Editing a minibinder against a peptidase M23 domain-containing protein

The target was a bacterial peptidase M23 domain-containing protein.

Target sequence: MIKTGFLLVILFFNLGLGYRLPINALGRNSISSLKLTEIGEFGLLRKERPHVPAHLHTGIDIKRPTNNYQNEPIYPIFEGIVISKRQDGPYAQLIIEHGGDHKFWTVYEHISGIEVDLFDSVSTETKIARFMNRNELNKYGWQFDHFHFEILKVQPIKLKQNNLNPERLFSSYTLVAYTKEDLNKYFYDPLDFLEKHLN

Starting binder sequence: MRGSRIEIVEDKEDGKVKLIVYLPDGPVEIVFKSLEDLLRKYAAHPDVFRRIFLVITGDEEEVERLLREFEELLR

Here is the predicted structure of the unmutated complex.
């Protein structure tokens, strides 16, 4: 092995391969910076409601990290490609496909101010959206003062294109989990995933 | 549009480009900022386009035909 070739390989492996938190916390590298809503933990039982059977929470509900109610940013946790975009009030959503050692997908819901388009390449430095601002929370309800974050082990479910949300090509909603076995089949625990991958 | 299941249409008023895939149950339209944006995204991520065509059609043989037609339209 030539000494120059060894240096290039080391430099290449270290560039652009880090995971970062999806929020604007200092350093974006400490899991303790993620604050969840009271009912926002992964795997919590969501009680039966009219027309909605009891099920398990498939992600985490992340609180805004600061008192910035104007433009609190949201970022991808890893480089990827936007494969689904929904512009539907409080249910606005992005799905990003990621590579690396194996494919996985991230879902960002209850977001606003989406700044990326379908099929855009993104990095951990790309502001993809923001938390809802005060006007939006007053309009849609303060229960949306967070974003819902999922990490999928399997590719999301395709949707038939409709006129209301024509860029919404995929959804994770049909990956409903009723048992912990089903939950772990389709989803990573986002805190466990980030703890393992953050520097 | 006989014998073609894919079309690229530019809107003269705003310069946006529609990629239209004709299916038996109706067209699916994907909008891009411009032809340059479409070309750049395809060149960078042809696997994403293959994935989308597979999702739309559900048929791997159709995906290869759509990709060939798509590439011919880009020439």

Nothing here was measured; every structure and every outcome is a prediction.

Round 1. Summary for V48A: a neutral change in predicted binding. The edit shortened a hydrophobic side chain in helix 2 of the binder. Neither version could be placed reliably on the target, so there were no contacts to compare. The starting design remained the incumbent, the best design so far.

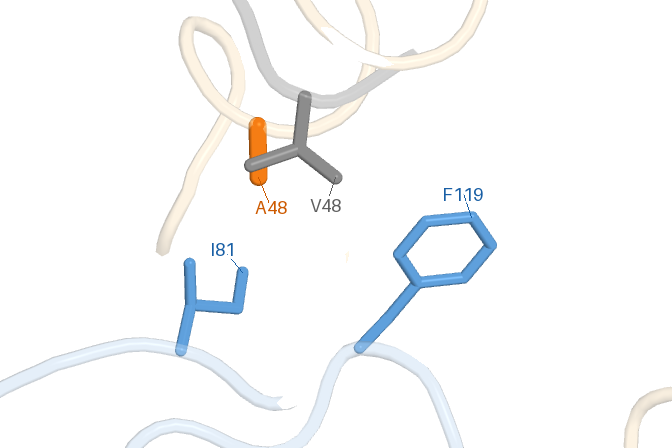
Binder edit V48A near target I81 and F119, with the old side chain in gray, the new one in orange and the target's residues in blue. These views use one predicted model apiece and draw its polar contacts as dashes; some don't hold up in repeat predictions, and the text doesn't count them.

Round 2. After H45F+I52Y, the binder showed a loss in predicted affinity relative to the incumbent. The edits put a phenyl ring in a loop and a bulky phenol in helix 2. The binder still had no well-defined position on the target, so no contact explained the loss, and neither edit could be singled out. Both were dropped.

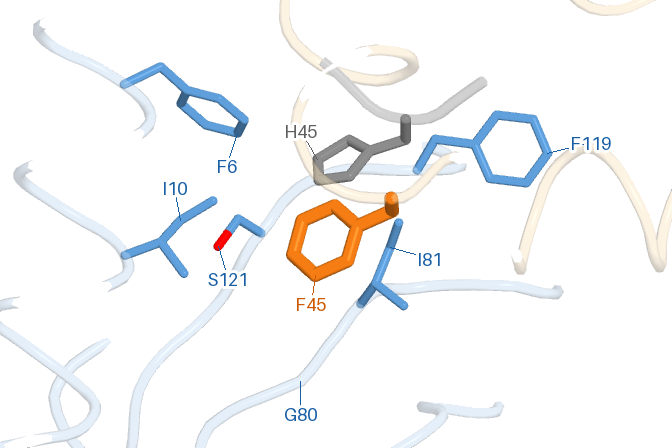
Binder edit H45F, with target residues including G80, I81, F119 and S121.

Round 3. When V55A was made, predicted binding to the target went up sharply. The binder now had a defined placement, in which A55 of helix 2 lay just within reach of target Q155, K158 and F170. Such light contact suggested that the benefit came from removing bulk: a branched valine may have kept the helix from settling against this surface. Alanine also favors helical structure more than valine does. This variant became the incumbent.

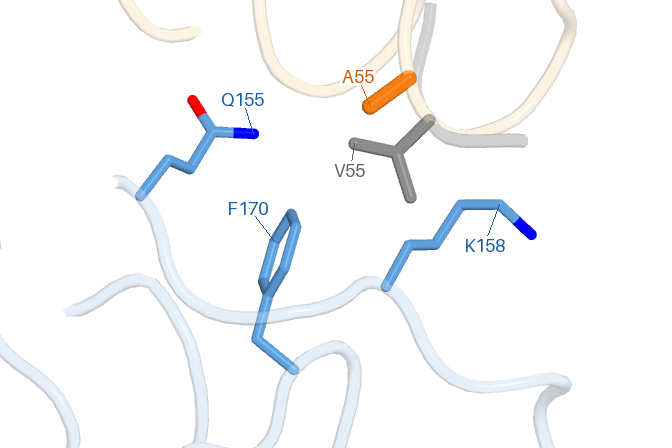
Binder edit V55A beside target Q155, K158 and F170.

Round 4. Once the binder acquired D14T+V48T, the modelled complex was more stable. Binder position 14, in a loop, made no lasting contact with the target before or after. In helix 2, V48 had rested against target I81; T48 kept that contact and added a hydrogen bond to target E97. Threonine has nearly the shape of valine but carries a hydroxyl, which suits a spot between a hydrophobic residue and a carboxylate. That was a plausible source of the gain, although the edits were not tested separately. Both were carried forward.

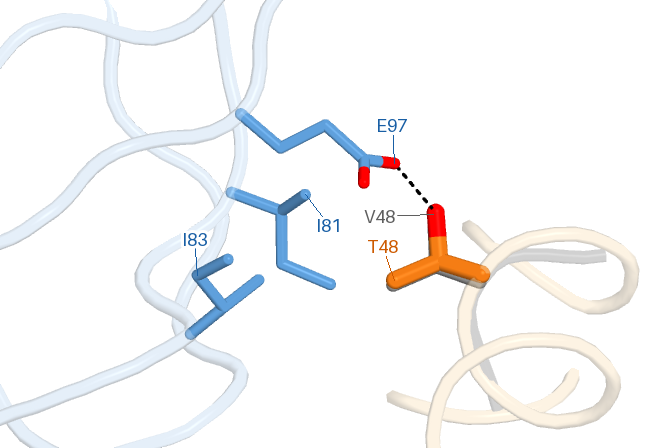
Binder edit V48T with target I81, I83 and E97.

Round 5. In comparison to the incumbent, the binder carrying I52V showed a gain in predicted affinity. At this helix 2 position, valine sat against the same hydrophobic patch as isoleucine had, formed by target I83, F119 and F170. Elsewhere, binder T48 gained packing against target E97, while binder I56 eased away from target K158. Being one carbon smaller may have let the side chain fit the patch better and the helix adjust around it. The edit joined the incumbent.

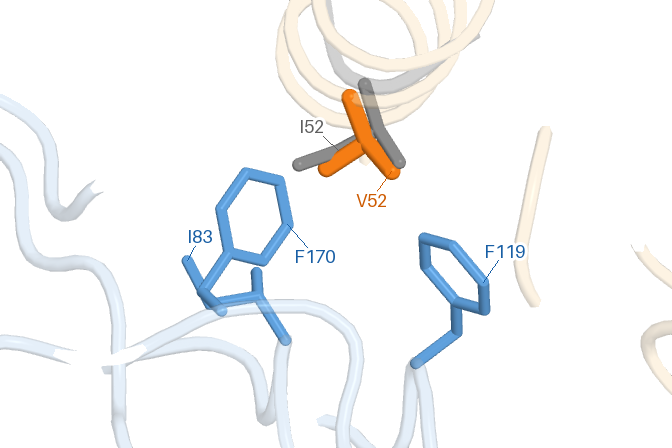
Binder edit I52V among target I83, F119 and F170.

Round 6. Summary for R51D+I56L: a predicted setback. Both edits lay in helix 2. Binder R51 had lain against target E97, K103 and Q155, forming a salt bridge with E97 despite the nearby positive charge of K103. Aspartate reversed the arrangement, pairing with K103 while facing the like charge of E97. Binder I56 had only grazed target K158 and L169, and L56 made a backbone hydrogen bond to K158. Losing the E97 pairing was a possible cause, though the edits could not be separated. Neither was kept.

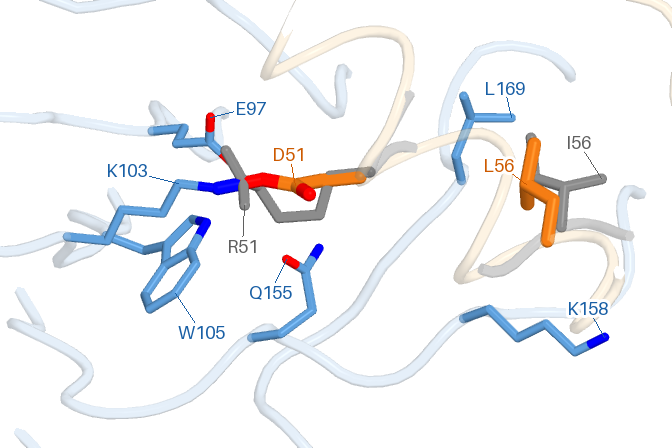
Binder edits R51D+I56L, with target residues including E97, K103, Q155, K158 and L169.

Round 7. After R51N+I56T, the binder showed a large loss in computed affinity relative to the incumbent. Short, neutral N51 hardly reached target E97, K103 and Q155, and T56 only brushed target K158. Binder V28, H45 and V52 lost their packing with target Q161, S121 and I83, respectively. New packing by binder T48 and A55 evidently did not make up for these losses and the missing salt bridge. The pair was discarded, with each edit's share unknown.

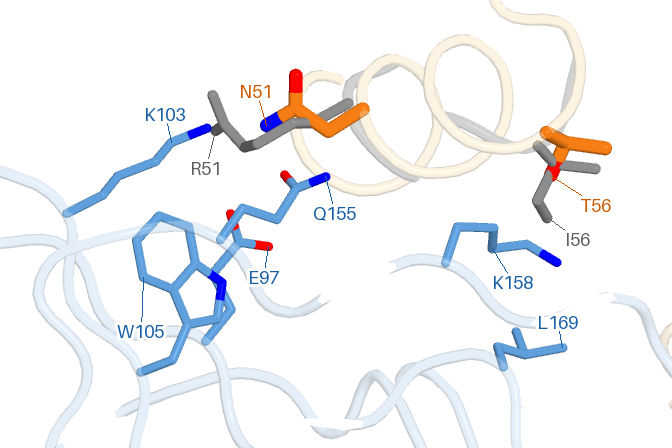
Binder edits R51N+I56T, with target residues including E97, K103, Q155 and K158.

Round 8. When K41Y was made, predicted binding went down steeply. From helix 1, binder K41 had hydrogen-bonded to the backbone of target L118, lain along target F119 and D120, and formed a salt bridge with D120. With tyrosine there, the binder could no longer be placed with confidence. A rigid, neutral ring presumably could not stand in for a flexible chain with a charged tip. The incumbent kept K41.

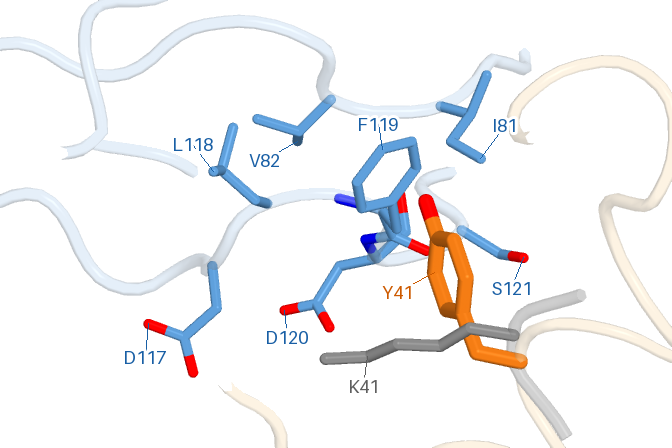
Binder edit K41Y, with the variant laid onto the earlier design's pose, near target L118, F119 and D120.

Round 9. With K33R+T48G in the binder, the modelled complex was less stable. In a binder loop, R33 turned a marginal contact with target D117 into a salt bridge. G48, however, lost the packing and hydrogen bond with target E97 and scarcely met target I81. Binder K41 and H45 also lost their hydrogen bonds to target L118 and S121, although binder F49, F53 and I56 gained packing. Glycine removes the side chain and tends to loosen helices, which may have outweighed the new bridge, but neither edit was tried alone. Both were dropped.

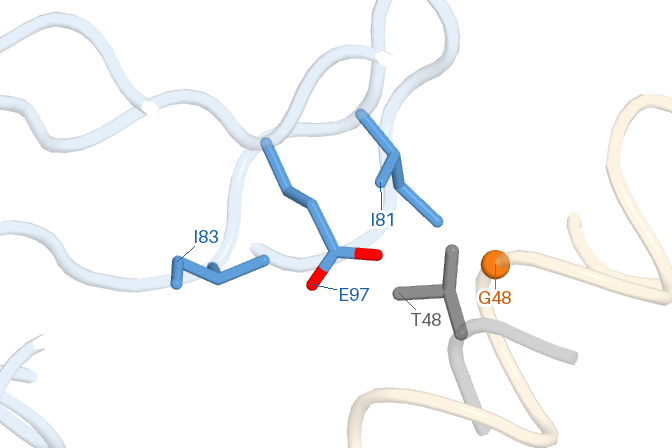
Binder edit T48G with target I81, I83 and E97.

Round 10. In comparison to the incumbent, the binder carrying F49Q showed a large loss of predicted affinity. F49, in helix 2, had rested against target F119, whereas the glutamine variant had no reliable placement. Binder I30, F32, K41 and V52 also gathered around F119 in the incumbent, so a polar amide probably disrupted a largely hydrophobic enclosure for that ring. F49 stayed.

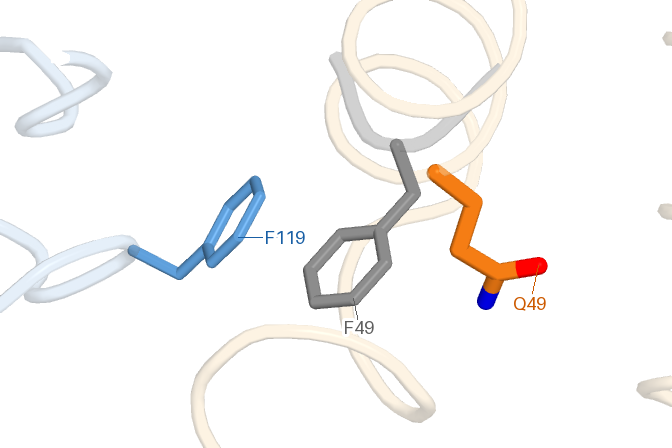
Binder edit F49Q, with the variant laid onto the earlier design's pose, beside target F119.

Round 11. Summary for R51I: a major setback in predicted binding. Isoleucine kept the contact with target K103 but gave up target Q155 and E97, including the salt bridge. Binder T48 and V52 lost packing with target E97 and I83, respectively, while T48 picked up target F119. As a lone edit, this pointed to position 51 itself, where a short hydrophobic side chain seemed to lack the necessary reach and charge. The incumbent stood.

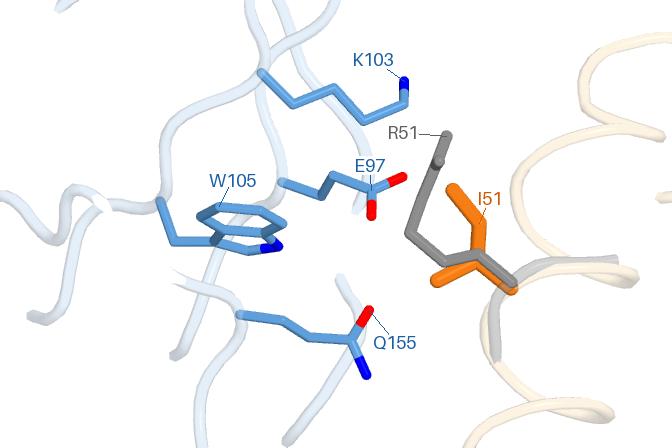
Binder edit R51I with target E97, K103, W105 and Q155.

Round 12. After I56R, the binder showed a large drop in predicted affinity from the incumbent. Where isoleucine had only skimmed target K158 and L169, arginine made a backbone hydrogen bond to K158 and hydrogen bonds to the backbone of target L159 and L169. Binder T48 gained target F119, but binder V28, T48 and R51 lost packing with target Q161, E97 and Q155, respectively. The new bonds may have come at the cost of fit across the wider interface. The edit was rejected.

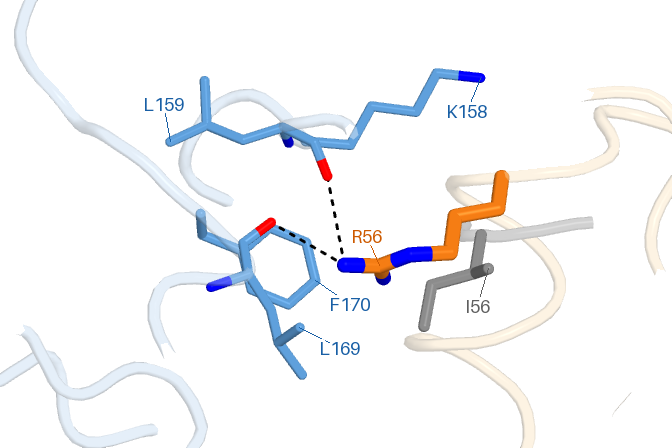
Binder edit I56R with target K158, L159, L169 and F170.

Round 13. When R51Y was made, computed binding fell far below that of the incumbent. Tyrosine was long enough to lie against target E97 and Q155, but it could not form the salt bridge. Binder T48 again traded its packing with target E97 for F119, and binder V28 and V52 lost theirs with target Q161 and I83. Reach alone was apparently insufficient, which strengthened the case for a positive charge here. R51 was retained.

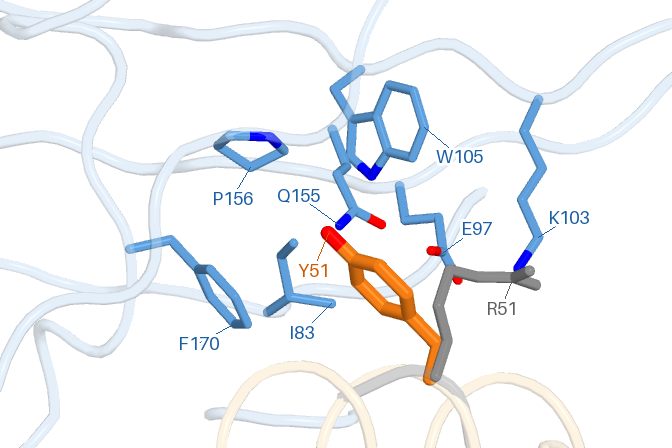
Binder edit R51Y, with target residues including I83, E97, K103 and Q155.

Round 14. Once the binder acquired I56E, the complex was predicted to be much less stable. Glutamate pressed against target K158 and formed a salt bridge with it, and binder A55 also gained packing there. Meanwhile, binder T48, R51 and V52 lost packing with target E97, Q155 and I83, respectively. Both charges had now fared badly at position 56, suggesting that tighter engagement of this target loop disturbed the seating of helix 2. The incumbent kept I56.

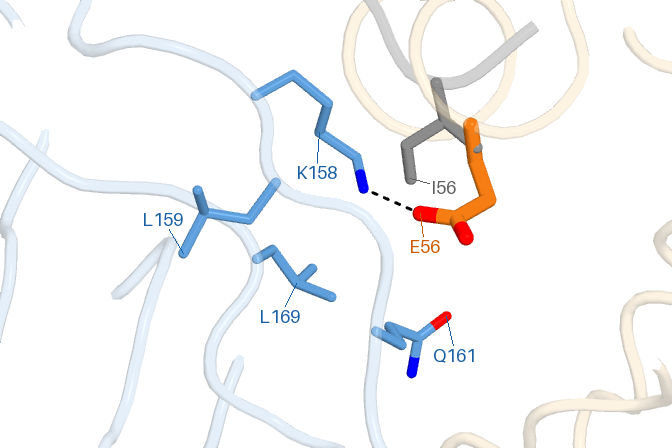
Binder edit I56E with target K158, L159, Q161 and L169.

Round 15. In comparison to the incumbent, the binder carrying H45N showed essentially no change in predicted affinity. In this binder loop, asparagine preserved histidine's contact with target I81 and its hydrogen bond to target S121. Packing with S121 was lost, while binder T48 gained packing with target F119. A smaller polar side chain thus seemed able to do much the same job. With no advantage, the edit was not adopted.

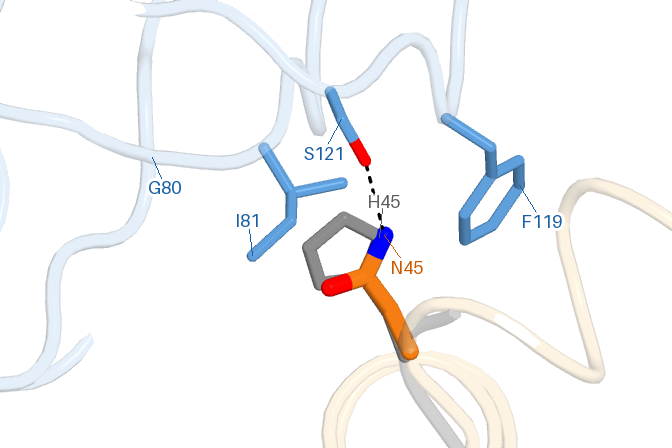
Binder edit H45N with target G80, I81, F119 and S121.

Round 16. Summary for D25A+F49Y: a severe predicted setback. In a binder loop, A25 exchanged a faint contact with target K160 for packing against target Q161. Y49 kept target F119 and added target I81. Binder L23, G26 and I30 also gained contacts, but binder E29 lost its backbone hydrogen bond to Q161, and binder K41 lost both its hydrogen bond to target L118 and its packing with F119. The extra hydroxyl may have crowded the region around F119, though the loop edit could also have been responsible. Neither was kept.

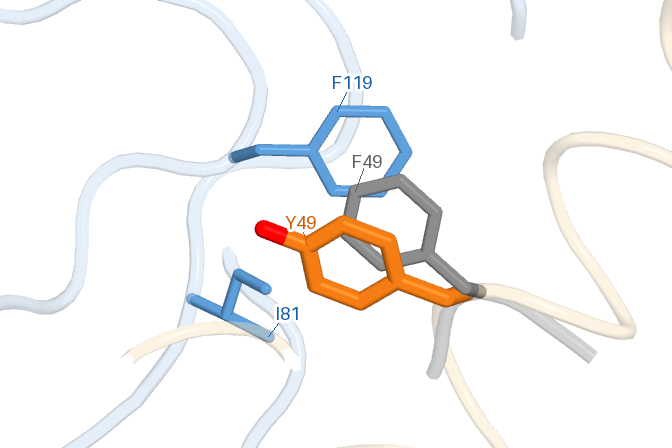
Binder edit F49Y with target I81 and F119.

The best design overall was the incumbent from round 5, carrying D14T+V48T+I52V+V55A. It had a confidently modelled interface and was predicted to bind far better than the start.

Final binder sequence: MRGSRIEIVEDKETGKVKLIVYLPDGPVEIVFKSLEDLLRKYAAHPDTFRRVFLAITGDEEEVERLLREFEELLR

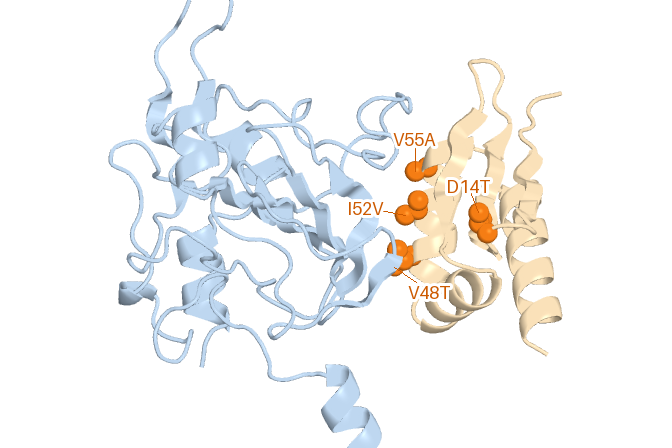
The whole final complex, with the target in pale blue, the binder in pale orange and the side chains that differ from the start as orange spheres.

For this target, the predictions favored a hydrophobic enclosure around target F119, built from binder I30 and F32 in strand 3 and F49 and V52 in helix 2. They also favored modest size along that helix: alanine at 55, against target F170, gave the largest gain, and valine did better than isoleucine at 52.

Around this core, the predictions favored specific polar partners. These were lysine at binder position 41 for target D120 and the L118 backbone, arginine at 51 for target E97, and probably threonine at 48 for target I81 and E97. Histidine or asparagine at binder position 45 supplied a hydrogen bond to target S121, while binder V28 and E29 held target Q161.

The predictions argued against replacing binder K41 or R51 with uncharged side chains, making position 49 polar, or putting either charge at 56. Glycine at 48 was also suspect, though seen only in a pair. Added hydrogen bonds and salt bridges did not improve predicted binding when established contacts were lost along the way.